Designing a minibinder against molybdopterin synthase

The target is the catalytic subunit of a bacterial molybdopterin synthase, an enzyme of molybdenum cofactor biosynthesis.

Target sequence: MGQIVKEADIEVDVATEKFSVADIYAQFVAGESDAIGTMVMHHGRIKYPGKVLADFRLVNLDALVDDVCEGLRTIAIDASWKFLLQRIYILHRLGEVERGGDVLLVICSAVTRGDAFKACAWIVDEIKKEQLIALRELS

Starting binder, 66 residues with three helices: VSEISSEEERVLREVFEELQARGYLPEERYEDFLEYYRKFVRKGGTFEEFIEDKRDVLDDYDKENF

The site spans helices and loops of the target. Ile4, Trp81, Phe83, Leu84 and Val111 offer hydrophobic surface, while Asp78, Lys82, Arg113, Asp115 and Lys118 supply charges. All structures and binding outcomes here are computed predictions, and none comes from an experiment. Each step mutates the parent sequence, meaning the best binder so far. Mutations are always in the binder, and residues across the interface are marked as the target's.

1. What do Arg29Tyr, Asp32Tyr, Glu35Phe and Tyr36Val do together? Arg29 grazes target Met1, Asp32 has no regular partner, Glu35 rests on target Ile4, and Tyr36 lies against target Trp81. Prediction: The modelled interaction gets weaker, and the parent sequence stays. The variant cannot be placed reliably. Valine may be too small to replace a ring against tryptophan, though any of the mutations could be responsible.

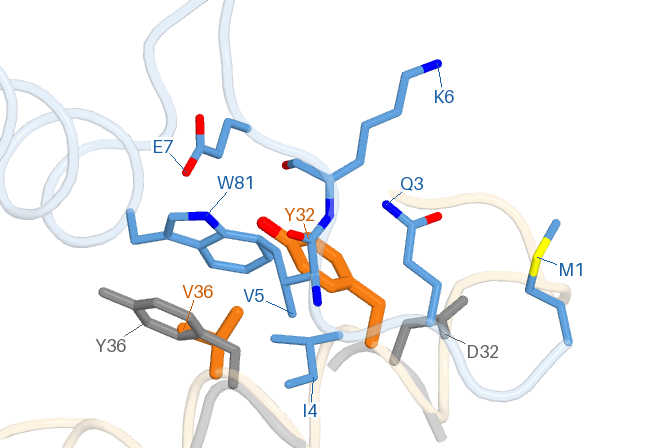
Asp32Tyr and Tyr36Val are overlaid on the parent pose near target Ile4 and Trp81, with old side chains gray, new ones orange and target residues blue. Throughout, dashed lines are the polar contacts of just the one model drawn; a bond that most other predictions lack is treated as absent in the text.

2. How does the binder respond to Glu35Gly, Tyr36Leu, Lys43Arg and Glu64Asp? Glu35 and Tyr36 touch target Ile4 and Trp81 respectively. Lys43 forms a salt bridge with target Asp78, and Glu64 forms one with target Arg113 while touching target Thr112. Prediction: The modelled interaction weakens, so these mutations are dropped. No dependable pose emerges. Glycine may destabilize the second helix, and aspartate shortens the reach of position 64, but neither is tested alone.

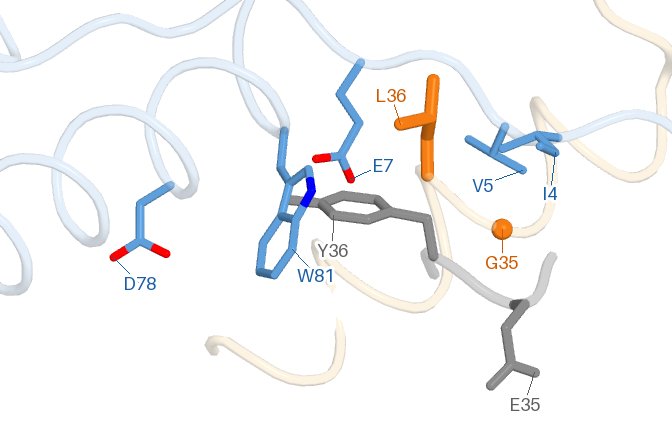
Tyr36Leu and Glu35Gly appear with target Ile4, Asp78 and Trp81.

3. What follows from Glu27Leu alone? Glu27, in the second helix, only brushes target Lys6. Prediction: The result is a weaker modelled interaction, and glutamate stays. The binder's placement becomes uncertain. Lost attraction to the lysine might contribute, but so faint a contact does not explain the result.

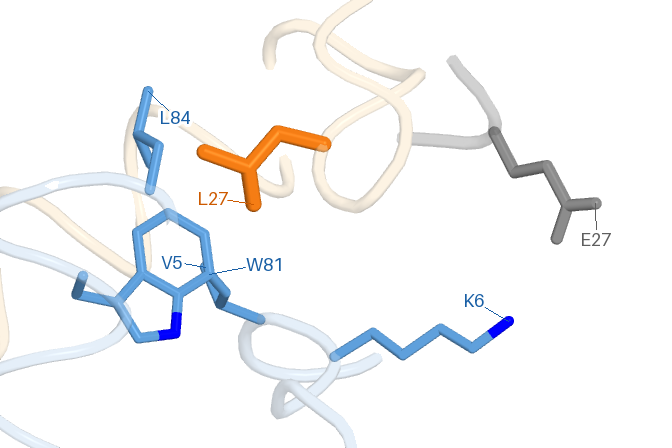
Glu27Leu is overlaid on the parent pose near target Val5 and Lys6.

4. What happens with Lys39Tyr and Asp60Asn? Lys39 has no lasting contact. Asp60, in the third helix, forms a salt bridge with target Lys118 but sits near the negative charge of target Asp115. Prediction: The modelled interaction gets much stronger, and both mutations enter the parent sequence. Tyr39 touches target Met1, Asn60 meets target Gly114 and hydrogen bonds to target Asp115, and binder Val57 now touches that aspartate too. Trading repulsion for a hydrogen bond plausibly outweighs the lost salt bridge, although the tyrosine may share the credit.

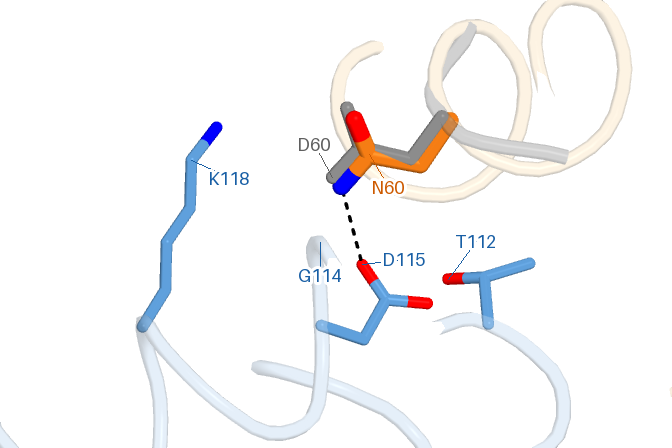
Asp60Asn is shown with target Gly114, Asp115 and Lys118.

5. How do Tyr24Leu, Glu28Leu, Glu35Pro and Tyr36Val fare? Tyr24, in a loop, covers target Leu84 and Val111, while the others touch target Val5, Ile4 and Trp81 respectively. Prediction: The modelled interaction becomes far weaker, and the set is discarded. There is no trustworthy pose to inspect. Proline may disrupt the second helix, and aromatic rings are removed from both hydrophobic patches.

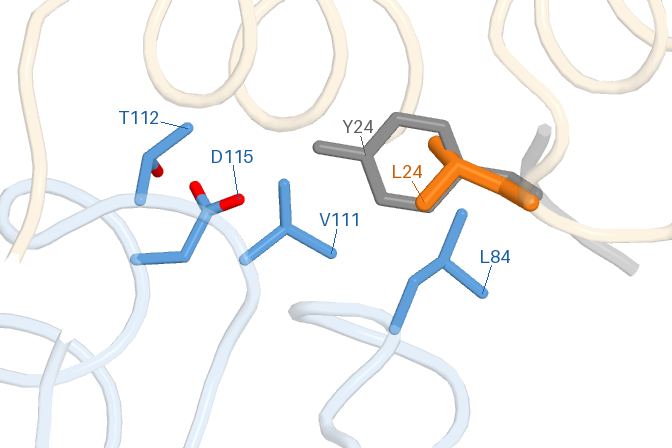
Tyr24Leu is overlaid on the parent pose beside target Leu84 and Val111.

6. What is the effect of Tyr24Gln, Pro26Lys, Arg29Glu and Glu64Gln? Tyr24 touches target Leu84 and Val111, while Pro26 and Arg29 lack regular partners. Glu64 lies against target Thr112 and pairs with target Arg113. Prediction: The modelled interaction strengthens, and all four are carried forward. Gln24 retains only target Val111, and Lys26 and Glu29 make no lasting contact. Gln64 keeps target Thr112 and hydrogen bonds to the backbone of target Arg113. Elsewhere, binder Asp32 and Phe33 reach target Trp81, and binder Tyr36 hydrogen bonds to target Asp78. Better seating of the second helix may help, but no single mutation can be credited.

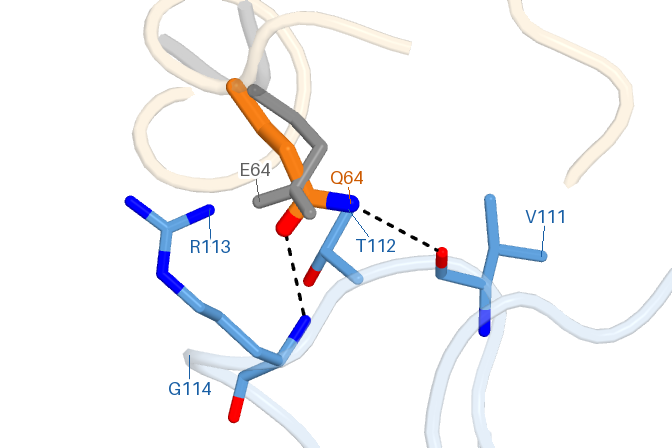
Glu64Gln is drawn with target Thr112 and Arg113.

7. What comes of Asp32Glu and Gln64Thr? Asp32 touches target Trp81, and Gln64 engages target Thr112 and the backbone of target Arg113. Prediction: The modelled interaction weakens sharply, and neither is kept. Glu32 still meets the tryptophan, but Thr64 only grazes the arginine, and binder Tyr61 loses target Val111. New links from binder Asn60 to target Lys118 and binder Asp62 to target Arg113 do not compensate. Threonine is probably too short, though Glu32 may also matter.

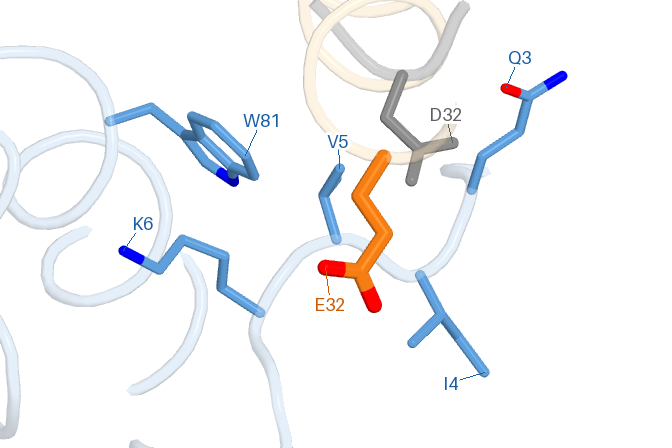
Asp32Glu appears with target Ile4, Lys6 and Trp81.

8. What does Phe33Tyr do? Phe33, in the second helix, rests against target Trp81. Prediction: A stronger modelled interaction brings Tyr33 into the parent sequence. Its ring touches the same tryptophan with no new hydrogen bond, so the contacts leave the gain unexplained. The hydroxyl might suit a partly exposed position.

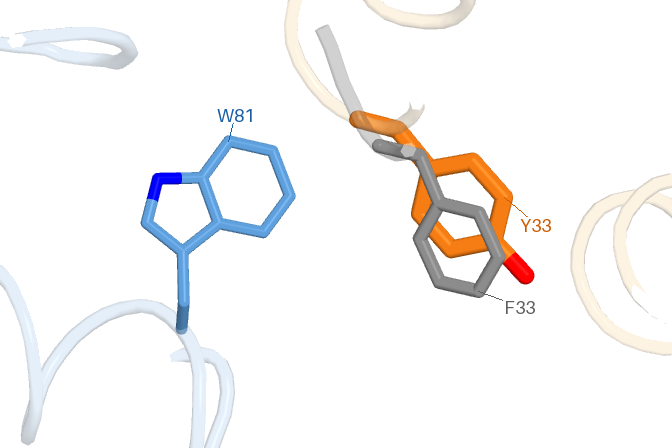
Phe33Tyr is shown beside target Trp81.

9. How does Val57Ile compare? Val57, in the third helix, sits against target Phe83, Leu84 and Asp115. Prediction: The modelled interaction gets weaker, so valine remains. Ile57 keeps those partners and the binder's tail gains contacts, but binder Asn60 loses target Gly114 and binder Tyr61 loses target Thr112. The extra bulk may nudge the helix out of its fit.

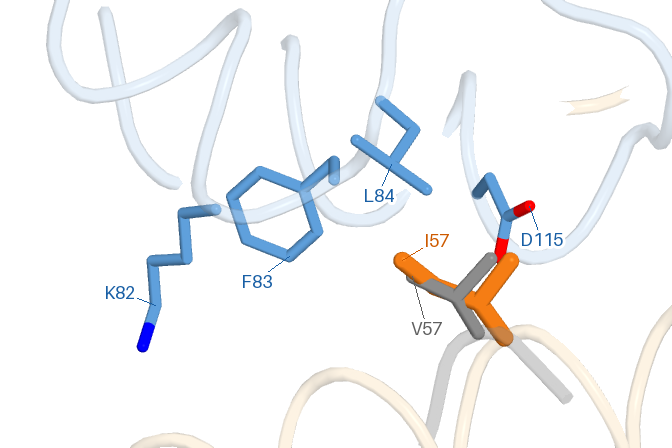
Val57Ile is drawn with target Phe83, Leu84 and Asp115.

10. What happens with Leu25Phe? Leu25, in the loop after the first helix, touches target Leu84. Prediction: The modelled interaction is much weaker, and leucine is retained. Phe25 reaches target Lys6, Trp81 and Leu84, but binder Asp32 loses the tryptophan and binder Gln24 leaves target Val111 for other partners. The larger ring seems to make its contacts at its neighbours' expense.

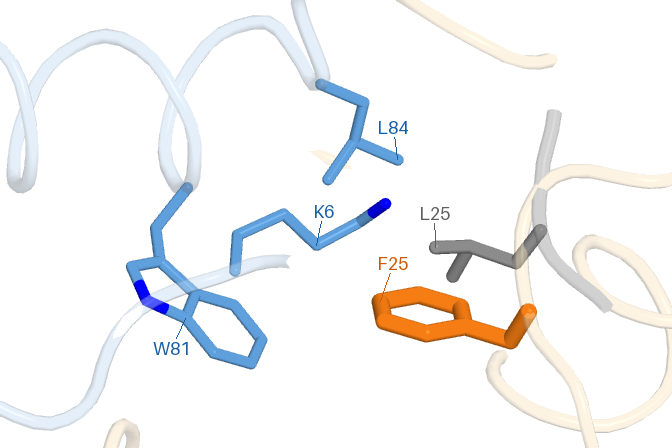
Leu25Phe appears with target Lys6, Trp81 and Leu84.

11. What do Gln24Met, Asp32Trp, Tyr36Phe and Asn65Gln produce? Gln24 touches target Val111, Asp32 meets target Trp81, and Asn65 skims target Arg113. Tyr36 lies on target Ile4 and Trp81 and hydrogen bonds to target Asp78. Prediction: The modelled interaction weakens greatly, leaving the parent sequence in place. The pose is unresolved. Phenylalanine lacks the hydroxyl for that hydrogen bond, and Trp32 could crowd the interface.

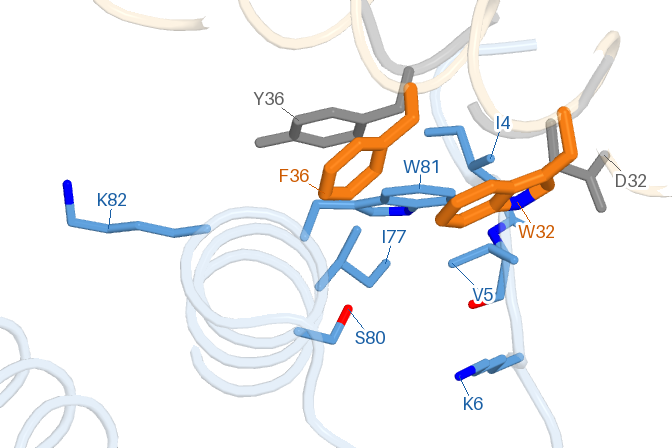
Tyr36Phe and Asp32Trp are overlaid on the parent pose near target Ile4 and Trp81.

12. How do Leu25Phe, Arg42Asn, Tyr61Arg and Phe66Leu act together? Leu25 touches target Leu84, and Arg42 brushes target Met1 and Gly2. Tyr61 and Phe66 meet target Val111, with Tyr61 also on target Thr112. Prediction: A far weaker modelled interaction rules out the set. The binder shifts: Phe25 moves to target Trp81, Arg61 keeps only target Val111, and Asn42 and Leu66 have no regular partners. Leu25Phe is a likely contributor, given its effect alone.

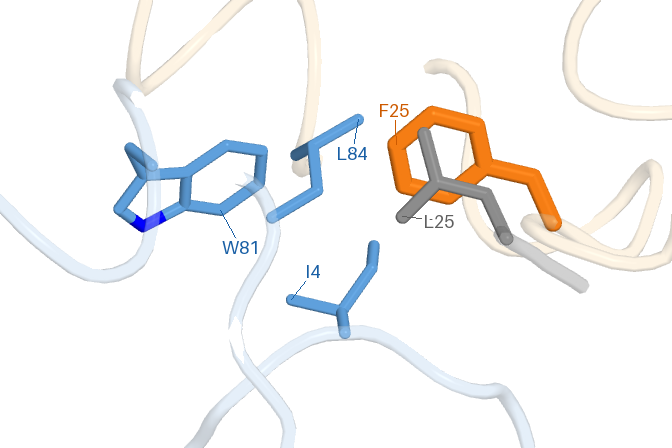
Leu25Phe is shown with target Ile4, Trp81 and Leu84.

13. What results from Leu19Val, Tyr39Gln, Asn60Trp and Gln64Asn? Leu19 touches target Leu84 and Tyr39 touches target Ile4, while Asn60 and Gln64 hydrogen bond to target Asp115 and Arg113 respectively. Prediction: The modelled interaction gets much weaker, and nothing carries forward. No reliable placement is found. Three side chains shrink while a bulky ring replaces a small amide, so lost reach and crowding are both plausible.

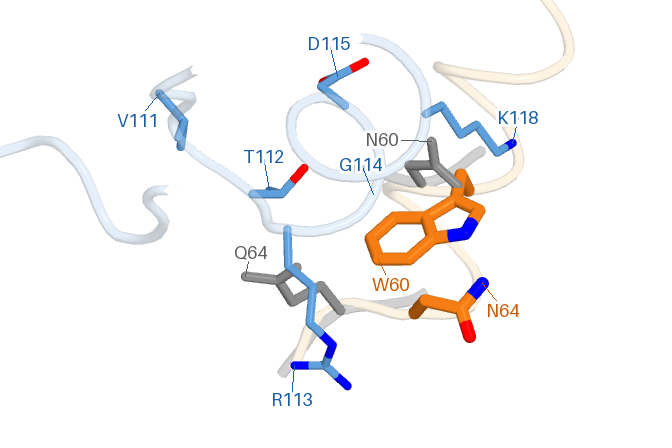
Asn60Trp and Gln64Asn appear with target Arg113, Gly114 and Asp115.

14. What about Tyr36Phe, Lys43Tyr, Asn60Gln and Gln64Asp? Tyr36 and Lys43 both engage target Asp78, while Asn60 bonds to target Asp115 and Gln64 to target Arg113. Prediction: The modelled interaction is far weaker, and the parent sequence stands. The binding geometry is uncertain. Removing both the hydroxyl and the positive charge facing target Asp78 may be costly, as may the changed lengths at binder positions 60 and 64.

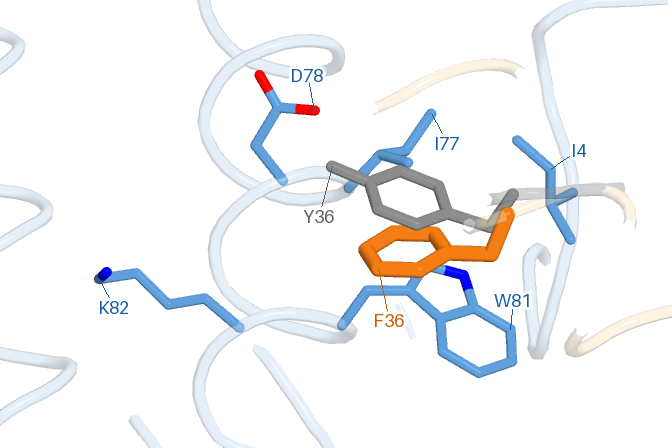
Tyr36Phe is overlaid on the parent pose near target Asp78 and Trp81.

15. What is the effect of Gln24Tyr and Phe66Met? Both old residues sit in loops and touch target Val111. Prediction: The modelled interaction grows stronger, and both are adopted. The restored Tyr24 covers target Leu84 and Val111, Met66 has no lasting contact, and binder Gln64 gains a hydrogen bond to that valine's backbone. Binder Leu25 and Lys54 release target Leu84, and binder Asn60 leaves target Gly114. Tyrosine may suit this hydrophobic patch, with step 6 gaining despite its removal, but Met66 could also contribute.

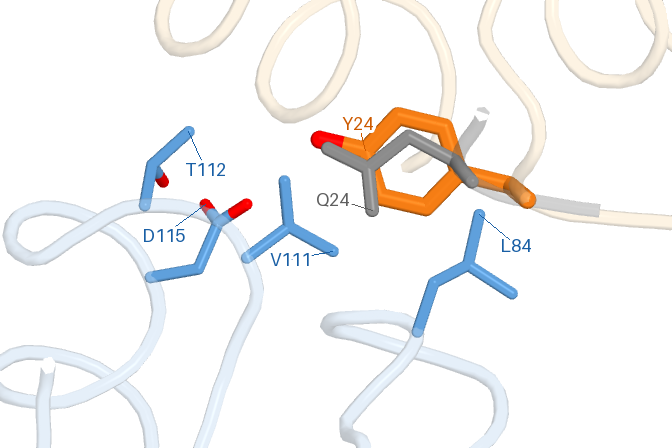
Gln24Tyr is drawn with target Leu84 and Val111.

16. What does Glu29Asp do? Glu29, in the second helix, lightly touches target Glu7. Prediction: The modelled interaction is essentially unchanged, so the parent sequence is kept. Asp29 has no regular partner, which suggests that the length of this peripheral acid matters little.

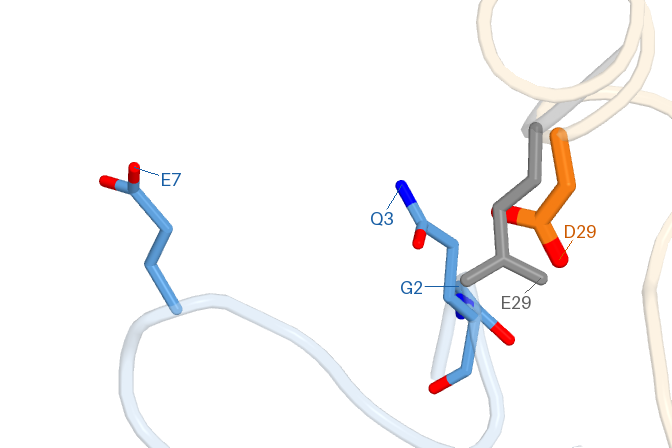
Glu29Asp appears with target Gly2, Gln3 and Glu7.

The best design comes from step 15, with a predicted interaction much stronger than the starting binder's and a confidently modelled interface. It carries Pro26Lys, Arg29Glu, Phe33Tyr, Lys39Tyr, Asp60Asn, Glu64Gln and Phe66Met.

Final sequence: VSEISSEEERVLREVFEELQARGYLKEEEYEDYLEYYRYFVRKGGTFEEFIEDKRDVLDNYDKQNM

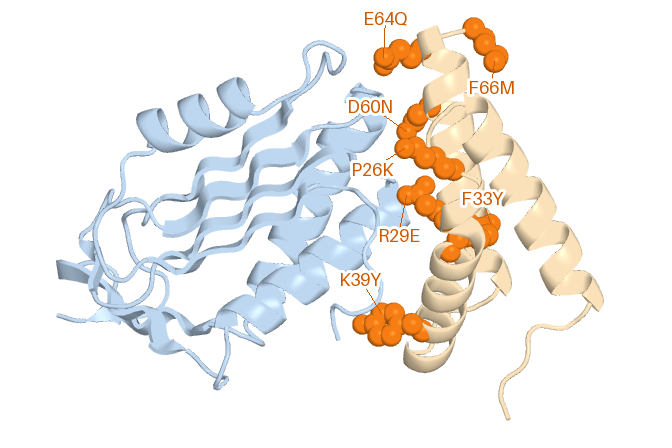
The final complex shows the target in pale blue and the binder in pale orange, with side chains that differ from the start as orange spheres.

The predictions favor tyrosines on this target's hydrophobic surface: binder Tyr33 and Tyr36 at target Trp81, Tyr39 at target Ile4, and Tyr24 at target Leu84 and Val111, supported by binder Leu19, Val57 and Tyr61. Around these, binder Tyr36 and Lys43 offer a hydroxyl and a positive charge to target Asp78, Asp53 pairs with target Lys82, and Lys54 bonds to the backbone of target Trp81. Late in the third helix, neutral amides are favored, with Asn60 facing target Asp115 and Gln64 reaching the backbone of target Val111 and Arg113.

The predictions disfavor extra bulk from Ile57 or Phe25 in the binder, as well as leucine in place of Glu27. They also argue against replacing Tyr36, shortening residue 64 or leaving an acid at position 60, although those lessons rest on mutations made in groups.